# Reading a minibinder interface on a cupin barrel

The starting design is a 75-residue minibinder that lays its second strand alongside a target strand and rests a helix on the neighboring hydrophobic surface. The target is a Cupin 2 conserved barrel domain-containing protein from an Acidimicrobiaceae bacterium. All structures and binding effects here are predicted by computer, and none has been measured.

Target sequence: MVLEPGERSPMHHHEHDYIVVVVEGDHVTVEPLEAGSKSAPVVPGHSVFLRKGGTEVAVNSGAVRYRDVQIELLDS

Starting binder: GEKELKPFKIPFTDKDGNENEIIIYVSSYEIPIELVIEAIKENLSGLVSEKELNKLLKKVRKRLRKELKKRKKLQ

The two are predicted to dock like this:
């Protein structure tokens, strides 16, 4: 996924467990459909494992281009 | 779709002996091979035996290197 500063992703639902790997970026905000937003600084190489079932928008709340790699686990 | 590359499907066997697959979504700009390798190692070590993890990482590296060579030829 690639987001310019201030850009928002489409609202999306995760059908599978997945890994997000930050390639570029300095700050990201996640806005879940039914919960409060969470914001954090990020650096290239930061990665996180996330469980399926979330529905959210990602926002580049930083000053530089945000880019990540997403890796889904199909049997999850 | 905003993705320029086809997703990469790579099979693996989990700790329970079940067959599974990962799908890797990479943008068309740059293929961050080592970042992907380290992220899989860090985040799947609890789900996959060390032996099966090493096999998976070899497959991922080979696939991403192959795609990187294609991009260099298209420059």
């Amino acid at each position: 996924m690639v987001l310019e500063p201030g850009e928002r992703s489409p609202m999306h639902h995760h059908e599978h467990d997945y890994i997000v790997v930050v390639v570029e970026g300095d700050h990201v905000t996640v806005e879940p459909l039914e919960a409060g937003s969470k914001s954090a600084p990020v650096v290239p190489g930061h990665s996180v494992f996330l469980r399926k079932g979330g529905t959210e928008v990602a926002v580049n709340s930083g000053a530089v281009r945000y880019r990540d790699v997403q890796i889904e686990l199909l049997d999850s | 779709g905003e993705k320029e590359l086809k997703p990469f499907k790579i099979p693996f066997t989990d700790k329970d002996g079940n067959e599974n697959e990962i799908i890797i979504y990479v943008s068309s700009y740059e293929i961050p091979i080592e970042l992907v390798i380290e992220a899989i190692k860090e985040n799947l070590s609890g789900l996959v035996s060390e032996k099966e993890l090493n096999k998976l990482l070899k497959k991922v590296r080979k696939r991403l290197r192959k795609e990187l060579k294609k991009r260099k030829k298209l420059q």

Binder Glu21, Ile23 and Tyr25 make backbone hydrogen bonds with target Leu74, Glu72 and Gln70, respectively. In the following loop, binder Glu30 forms a salt bridge with target Arg67. The helix covers target Ile19, Val21, Val23, Phe49, Val69, Ile71 and Leu73.

Each mutant is compared with the parent, the best design so far. Changes are always in the binder, and target residues are marked as such.

## The helix and the paired strand

What happens when Asn20Gln, Glu21Ile, Pro32Ile and Asn43Arg are made together?

Prediction: The mutant is strongly disfavored by the calculation. The binder shifts pose, and positions 20 and 21 let go of target Asp75 and Leu74. Asn43 had hydrogen-bonded to target Ser47 and the Phe49 backbone, whereas arginine ends up against the like-charged target Arg67. Ile32 meets target Ile71 in place of Val23 and Val69.

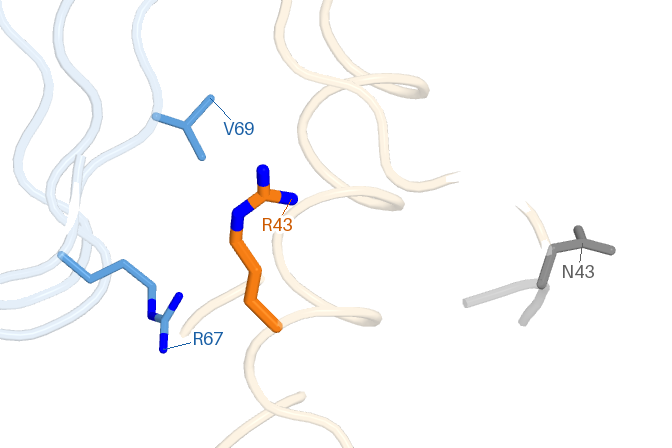
Asn43Arg near target Arg67 and Val69, with the old binder laid onto the new pose, the old side chain gray, the new one orange and target residues blue. Throughout, dashed lines are the polar contacts of just the one model drawn; the text goes by what most predictions agree on, which may be fewer bonds.

How do Leu35Phe, Ile40Trp, Asn43Tyr and Leu47Val fare in the helix?

Prediction: The calculation heavily disfavors them, and finds no reliable placement for the binder. Three aromatic rings replace smaller side chains that lay against target Val23, Ile71 and Ile19. Crowding is a plausible cause, though valine also shortens the side chain that met target Phe49.

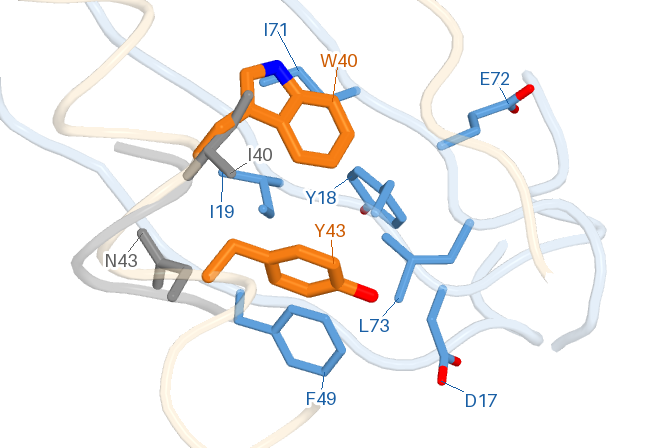
Asn43Tyr and Ile40Trp laid onto the parent's pose, near target Ile19, Phe49 and Ile71.

What about Ile24Thr, Glu30Asp and Leu35Glu?

Prediction: This set is strongly disfavored, with no trustworthy pose. Ile24 had covered target Ile71, and Leu35 target Val23. Both become more polar while the acid that reached target Arg67 shortens, so no single change can be blamed.

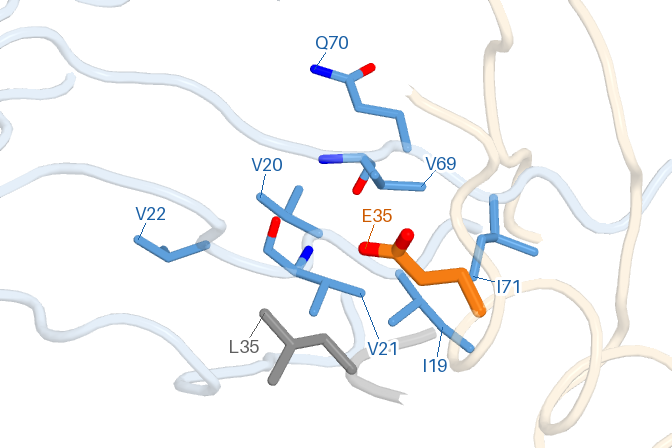
Leu35Glu laid onto the parent's pose, with target Val21, Val69 and Ile71.

Where do Glu21Leu, Glu30Arg and Leu47Pro leave the design?

Prediction: They are disfavored by a wide margin. Leu21 keeps the pairing with target Leu74. Arg30, however, trades a salt bridge for a position near the positive target Arg65, and Pro47 loses target Phe49. Charge repulsion and proline's poor fit in helices may both contribute.

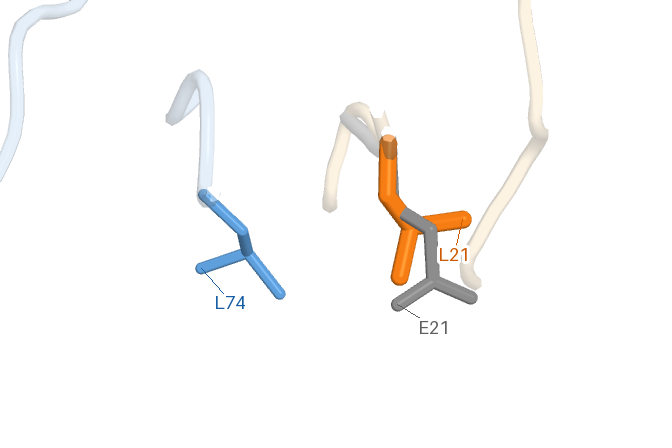
Glu21Leu beside target Leu74.

## The strand and the loop that follows

What is the effect of Tyr25Leu, Ile40Leu and Glu42Asp?

Prediction: The calculation disfavors this mutant. Leu25 retains the backbone pairing but cannot make tyrosine's hydrogen bond to target Glu72. The shorter Asp42 only grazes target Ser47, to which glutamate had bonded. Since Leu40 still meets target Ile71, the lost polar contacts seem the likelier cost.

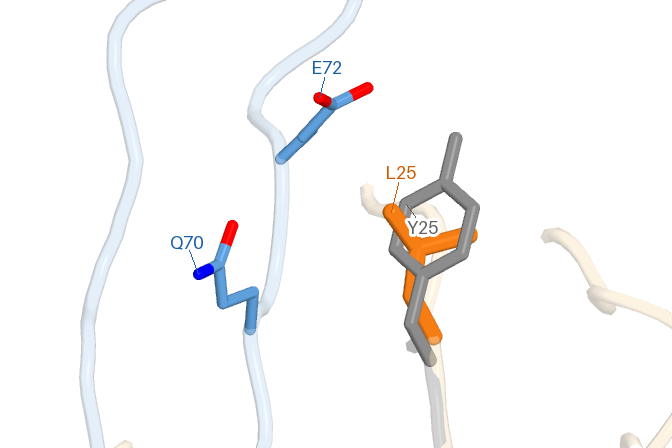
Tyr25Leu beside target Gln70 and Glu72.

How does the design respond to Asn20Asp, Ile24Glu, Leu35Phe and Glu42Leu?

Prediction: It is sharply disfavored, and its placement becomes uncertain. In the parent's pose, acids would sit by the acidic target Asp75 and the hydrophobic target Ile71, both awkward matches. Leu42 could not bond to target Ser47 as glutamate did.

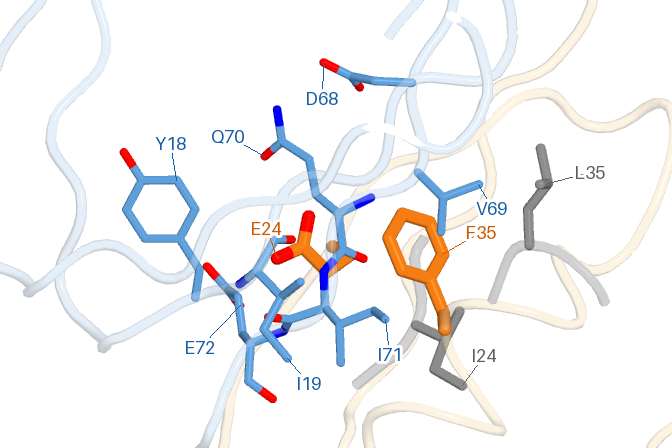
Leu35Phe and Ile24Glu laid onto the parent's pose, near target Val69 and Ile71.

What comes of Tyr25His, Ser27Pro and Ile40Val?

Prediction: The mutant is favored by the calculation and becomes the parent, with all three changes carried forward. His25 preserves tyrosine's contacts, including the hydrogen bond to target Glu72. Ser27 only brushed the target, while proline settles against target Asp68 and Val69 and may stiffen the loop. Val40 nearly withdraws from target Ile71, so the loop is a likelier source of the gain.

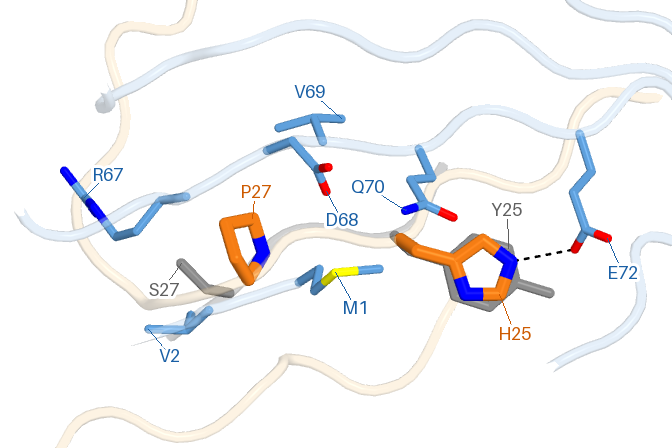
Tyr25His and Ser27Pro with target Asp68, Val69, Gln70 and Glu72.

What do Glu2Asp, Pro27Asn and Leu44Val do to this parent?

Prediction: The calculation strongly disfavors the trio. Position 2 has no lasting contact either way. Asn27 gives up proline's packing on target Asp68 and Val69, and Val44 in the helix hardly reaches target Ile19 and loses Leu73. Either loss could account for the result.

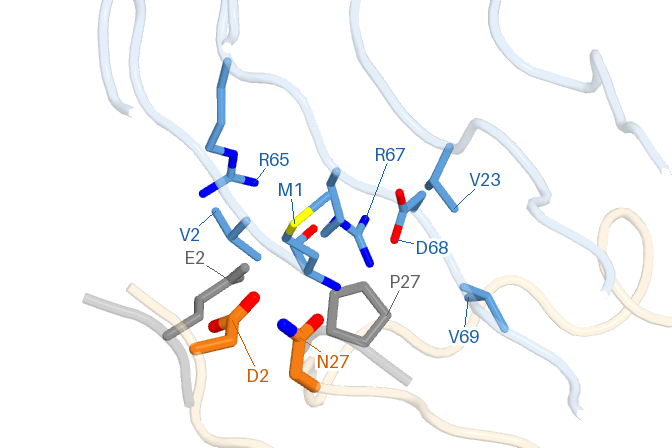
Pro27Asn and Glu2Asp with target Met1, Val2, Arg67 and Asp68.

## The helix face and the start of the paired strand

How are Lys9Arg, Glu21Pro and Asn43Leu judged?

Prediction: They are heavily disfavored. Arg9, in the first strand, loosens from target Leu74, although Pro21 keeps its backbone bond there. Leu43 loses asparagine's hydrogen bonds and spreads onto target Ile71 and Leu73, while binder Leu44 loses target Ile19 and Leu73. Leucine may simply be displacing its neighbor.

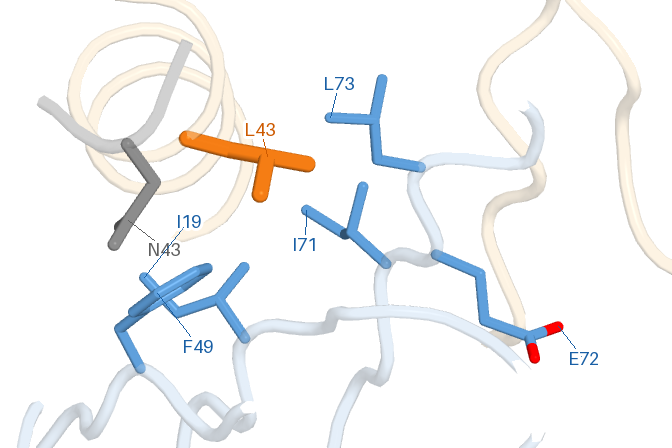
Asn43Leu among target Ile19, Phe49, Ile71 and Leu73, with the old binder laid onto the new pose.

What follows from Ile23Val, Pro27Ser, Glu42Asp and Asn43Lys?

Prediction: This combination is disfavored by the calculation. Val23 behaves like isoleucine, but Ser27 surrenders proline's packing. Lys43 lies against target Ile19, Ser47 and Val48 without asparagine's hydrogen bonds, and Asp42 again falls short of bonding to target Ser47.

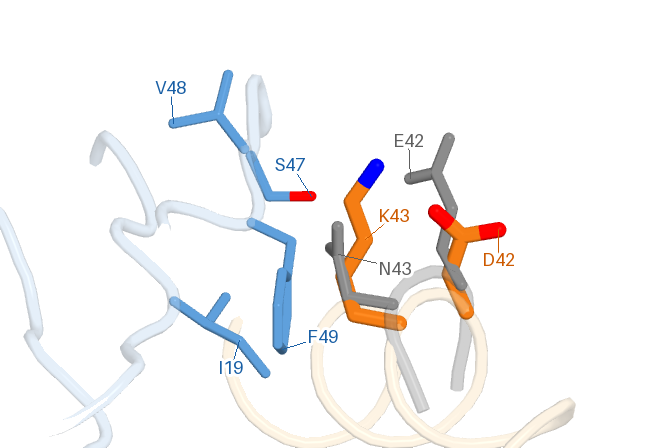
Asn43Lys and Glu42Asp near target Ile19, Ser47, Val48 and Phe49.

What if the changes are Glu21Ala, Pro27Arg and Val36Phe?

Prediction: The mutant is strongly disfavored, and no dependable pose emerges. Alanine offers less surface to target Leu74, and arginine brings positive charge near target Arg67. In the helix, phenylalanine may be too large for valine's place on target Val69.

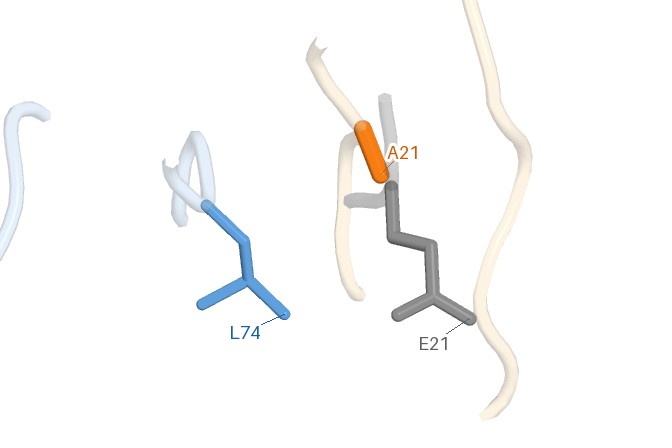
Glu21Ala with target Leu74.

Where do Glu2Gly, Asn20Thr and Glu30Met land?

Prediction: The calculation is essentially indifferent, so the parent stays. Gly2 makes no lasting contact, and Thr20 adds a hydrogen bond to target Asp75. In this parent, Glu30 holds target Arg67 only through a backbone bond, which methionine keeps. That may be why the acid is dispensable here.

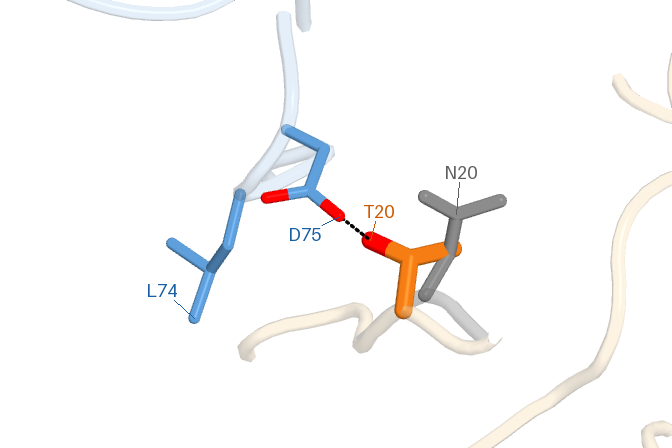
Asn20Thr beside target Leu74 and Asp75.

## The amino terminus and the sheet

What is the verdict on Glu2Pro, Ile23Lys, Leu35Glu and Ser49Gly?

Prediction: The calculation favors this mutant, and all four changes pass into a new parent. Lys23 keeps isoleucine's contacts with target Glu72 and Leu74, while Glu35 eases off target Pro44 and Gly45. Neither Pro2 nor Gly49 holds the target. Yet binder Lys3 now packs on target Val2 and forms a salt bridge with target Glu7, and binder Glu4 bonds to the target Met1 backbone. Proline may help position this segment, though no mutant isolates it. Leu35Glu, earlier part of a disfavored set, is evidently tolerable in this company.

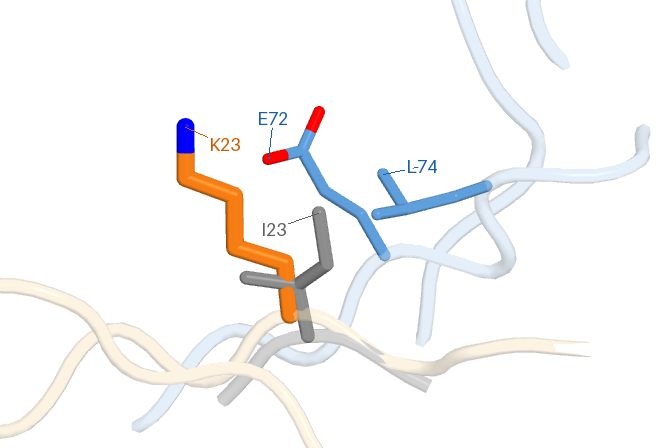
Ile23Lys beside target Glu72 and Leu74.

How does this parent take Ile24Gly, His25Arg, Pro27Tyr and Asn43Ser?

Prediction: The result is heavily disfavored, with no convincing pose. Glycine removes the side chain covering target Ile71 and probably destabilizes the strand. The residues bonding to target Glu72 and Ser47 are also replaced, as is the loop proline, so the causes cannot be separated.

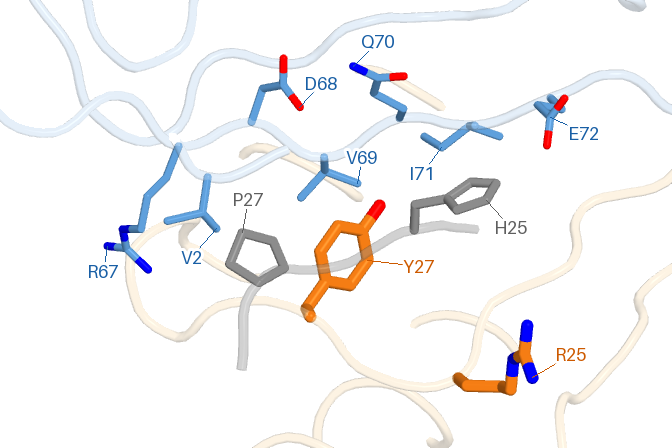
His25Arg and Pro27Tyr laid onto the parent's pose, near target Arg67, Asp68, Gln70 and Glu72.

What happens with Glu4Arg, Ile22Asn and Asn43Ala?

Prediction: The calculation strongly disfavors them, and the binder moves. Arg4 loses target Met1, and the polar Asn22 leaves target Ile71. Ala43 has no side-chain group for hydrogen bonding and ends up on target Val69, having left Ser47 and Phe49.

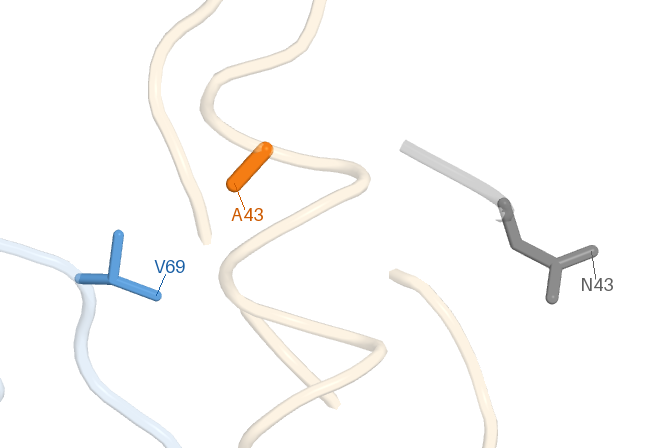
Asn43Ala near target Val69, with the old binder laid onto the new pose.

How do Glu19Asp, His25Phe, Tyr29Phe and Val36Ala compare?

Prediction: They are disfavored by a large margin. Position 19 skims target Asp75 either way. Phe25 packs as histidine did but lacks its hydrogen bond to target Glu72. Phe29 leaves target Arg67, Ala36 leaves target Val69, and the amino-terminal contacts vanish, so several small losses may add up.

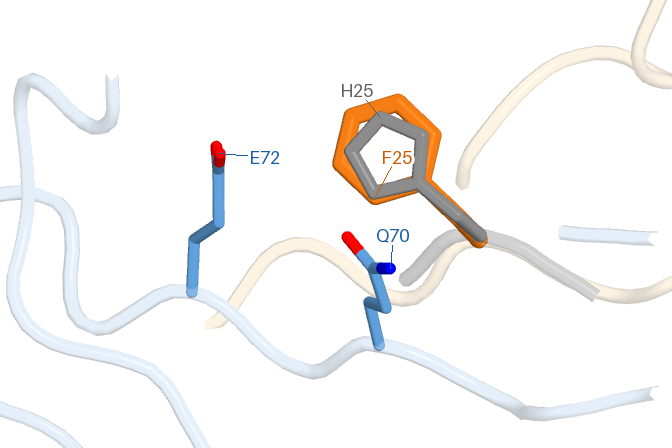
His25Phe beside target Gln70 and Glu72.

And what of Asn20Asp, His25Gln, Glu30Arg and Glu35Gln?

Prediction: This mutant is strongly disfavored by the calculation. Gln25 retains only its backbone pairing with target Gln70. Asp20 gains bonds to the target backbone but sits near the like-charged target Asp75, and Arg30 loses its backbone bond while facing target Arg67. Gln35 settles on target Gly45, and binder Lys23 gains a salt bridge to target Glu72, evidently without compensating.

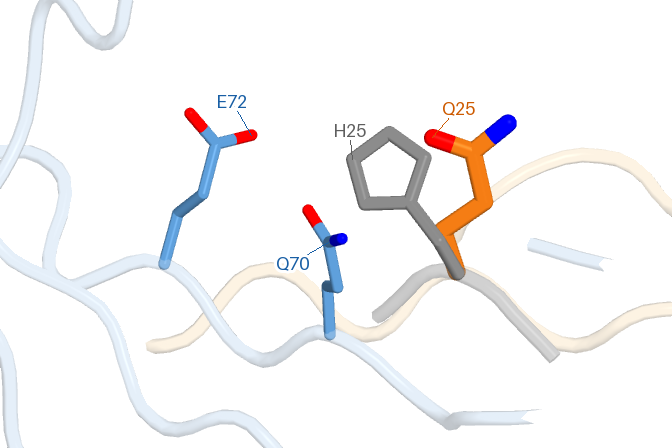
His25Gln beside target Gln70 and Glu72.

## What the target asks of a binder

The best design carries Glu2Pro, Ile23Lys, Tyr25His, Ser27Pro, Leu35Glu, Ile40Val and Ser49Gly. The calculation favors it far above the starting design and models its interface with confidence.

Final binder: GPKELKPFKIPFTDKDGNENEIKIHVPSYEIPIEEVIEAVKENLSGLVGEKELNKLLKKVRKRLRKELKKRKKLQ

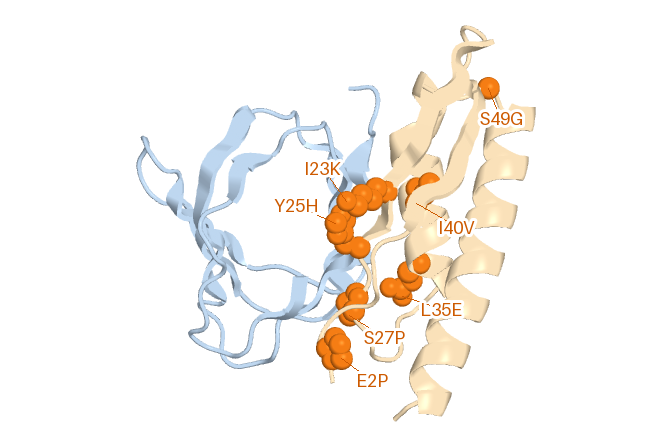
The final complex, with the target pale blue, the binder pale orange and side chains that differ from the start as orange spheres.

Because changes always come in groups, the lessons for single positions are inferences. The predictions favor a strand paired through binder positions 21, 23 and 25, with isoleucines at 22 and 24 covering target Ile71. Position 25 suits a ring that both packs and hydrogen-bonds to target Glu72, as histidine and tyrosine do. In the loop, they favor Pro27, with Tyr29 and the backbone of position 30 holding target Arg67. Binder Lys3 and Glu4 add a foothold near the target's amino terminus.

In the helix, the predictions favor compact aliphatic side chains: Val36 on target Val69, Ala39 on target Val21, and Leu44 on target Ile19 and Leu73. Asn43 supplies the polar link to target Ser47 and the Phe49 backbone, and every mutant replacing it is disfavored.

The predictions argue against large aromatics on this helix face, polar residues or glycine at 22 and 24, and shortening the side chains at 36 and 44. They also argue against like charges, namely aspartate at 20 beside target Asp75 and arginine at 30 near target Arg65 and Arg67.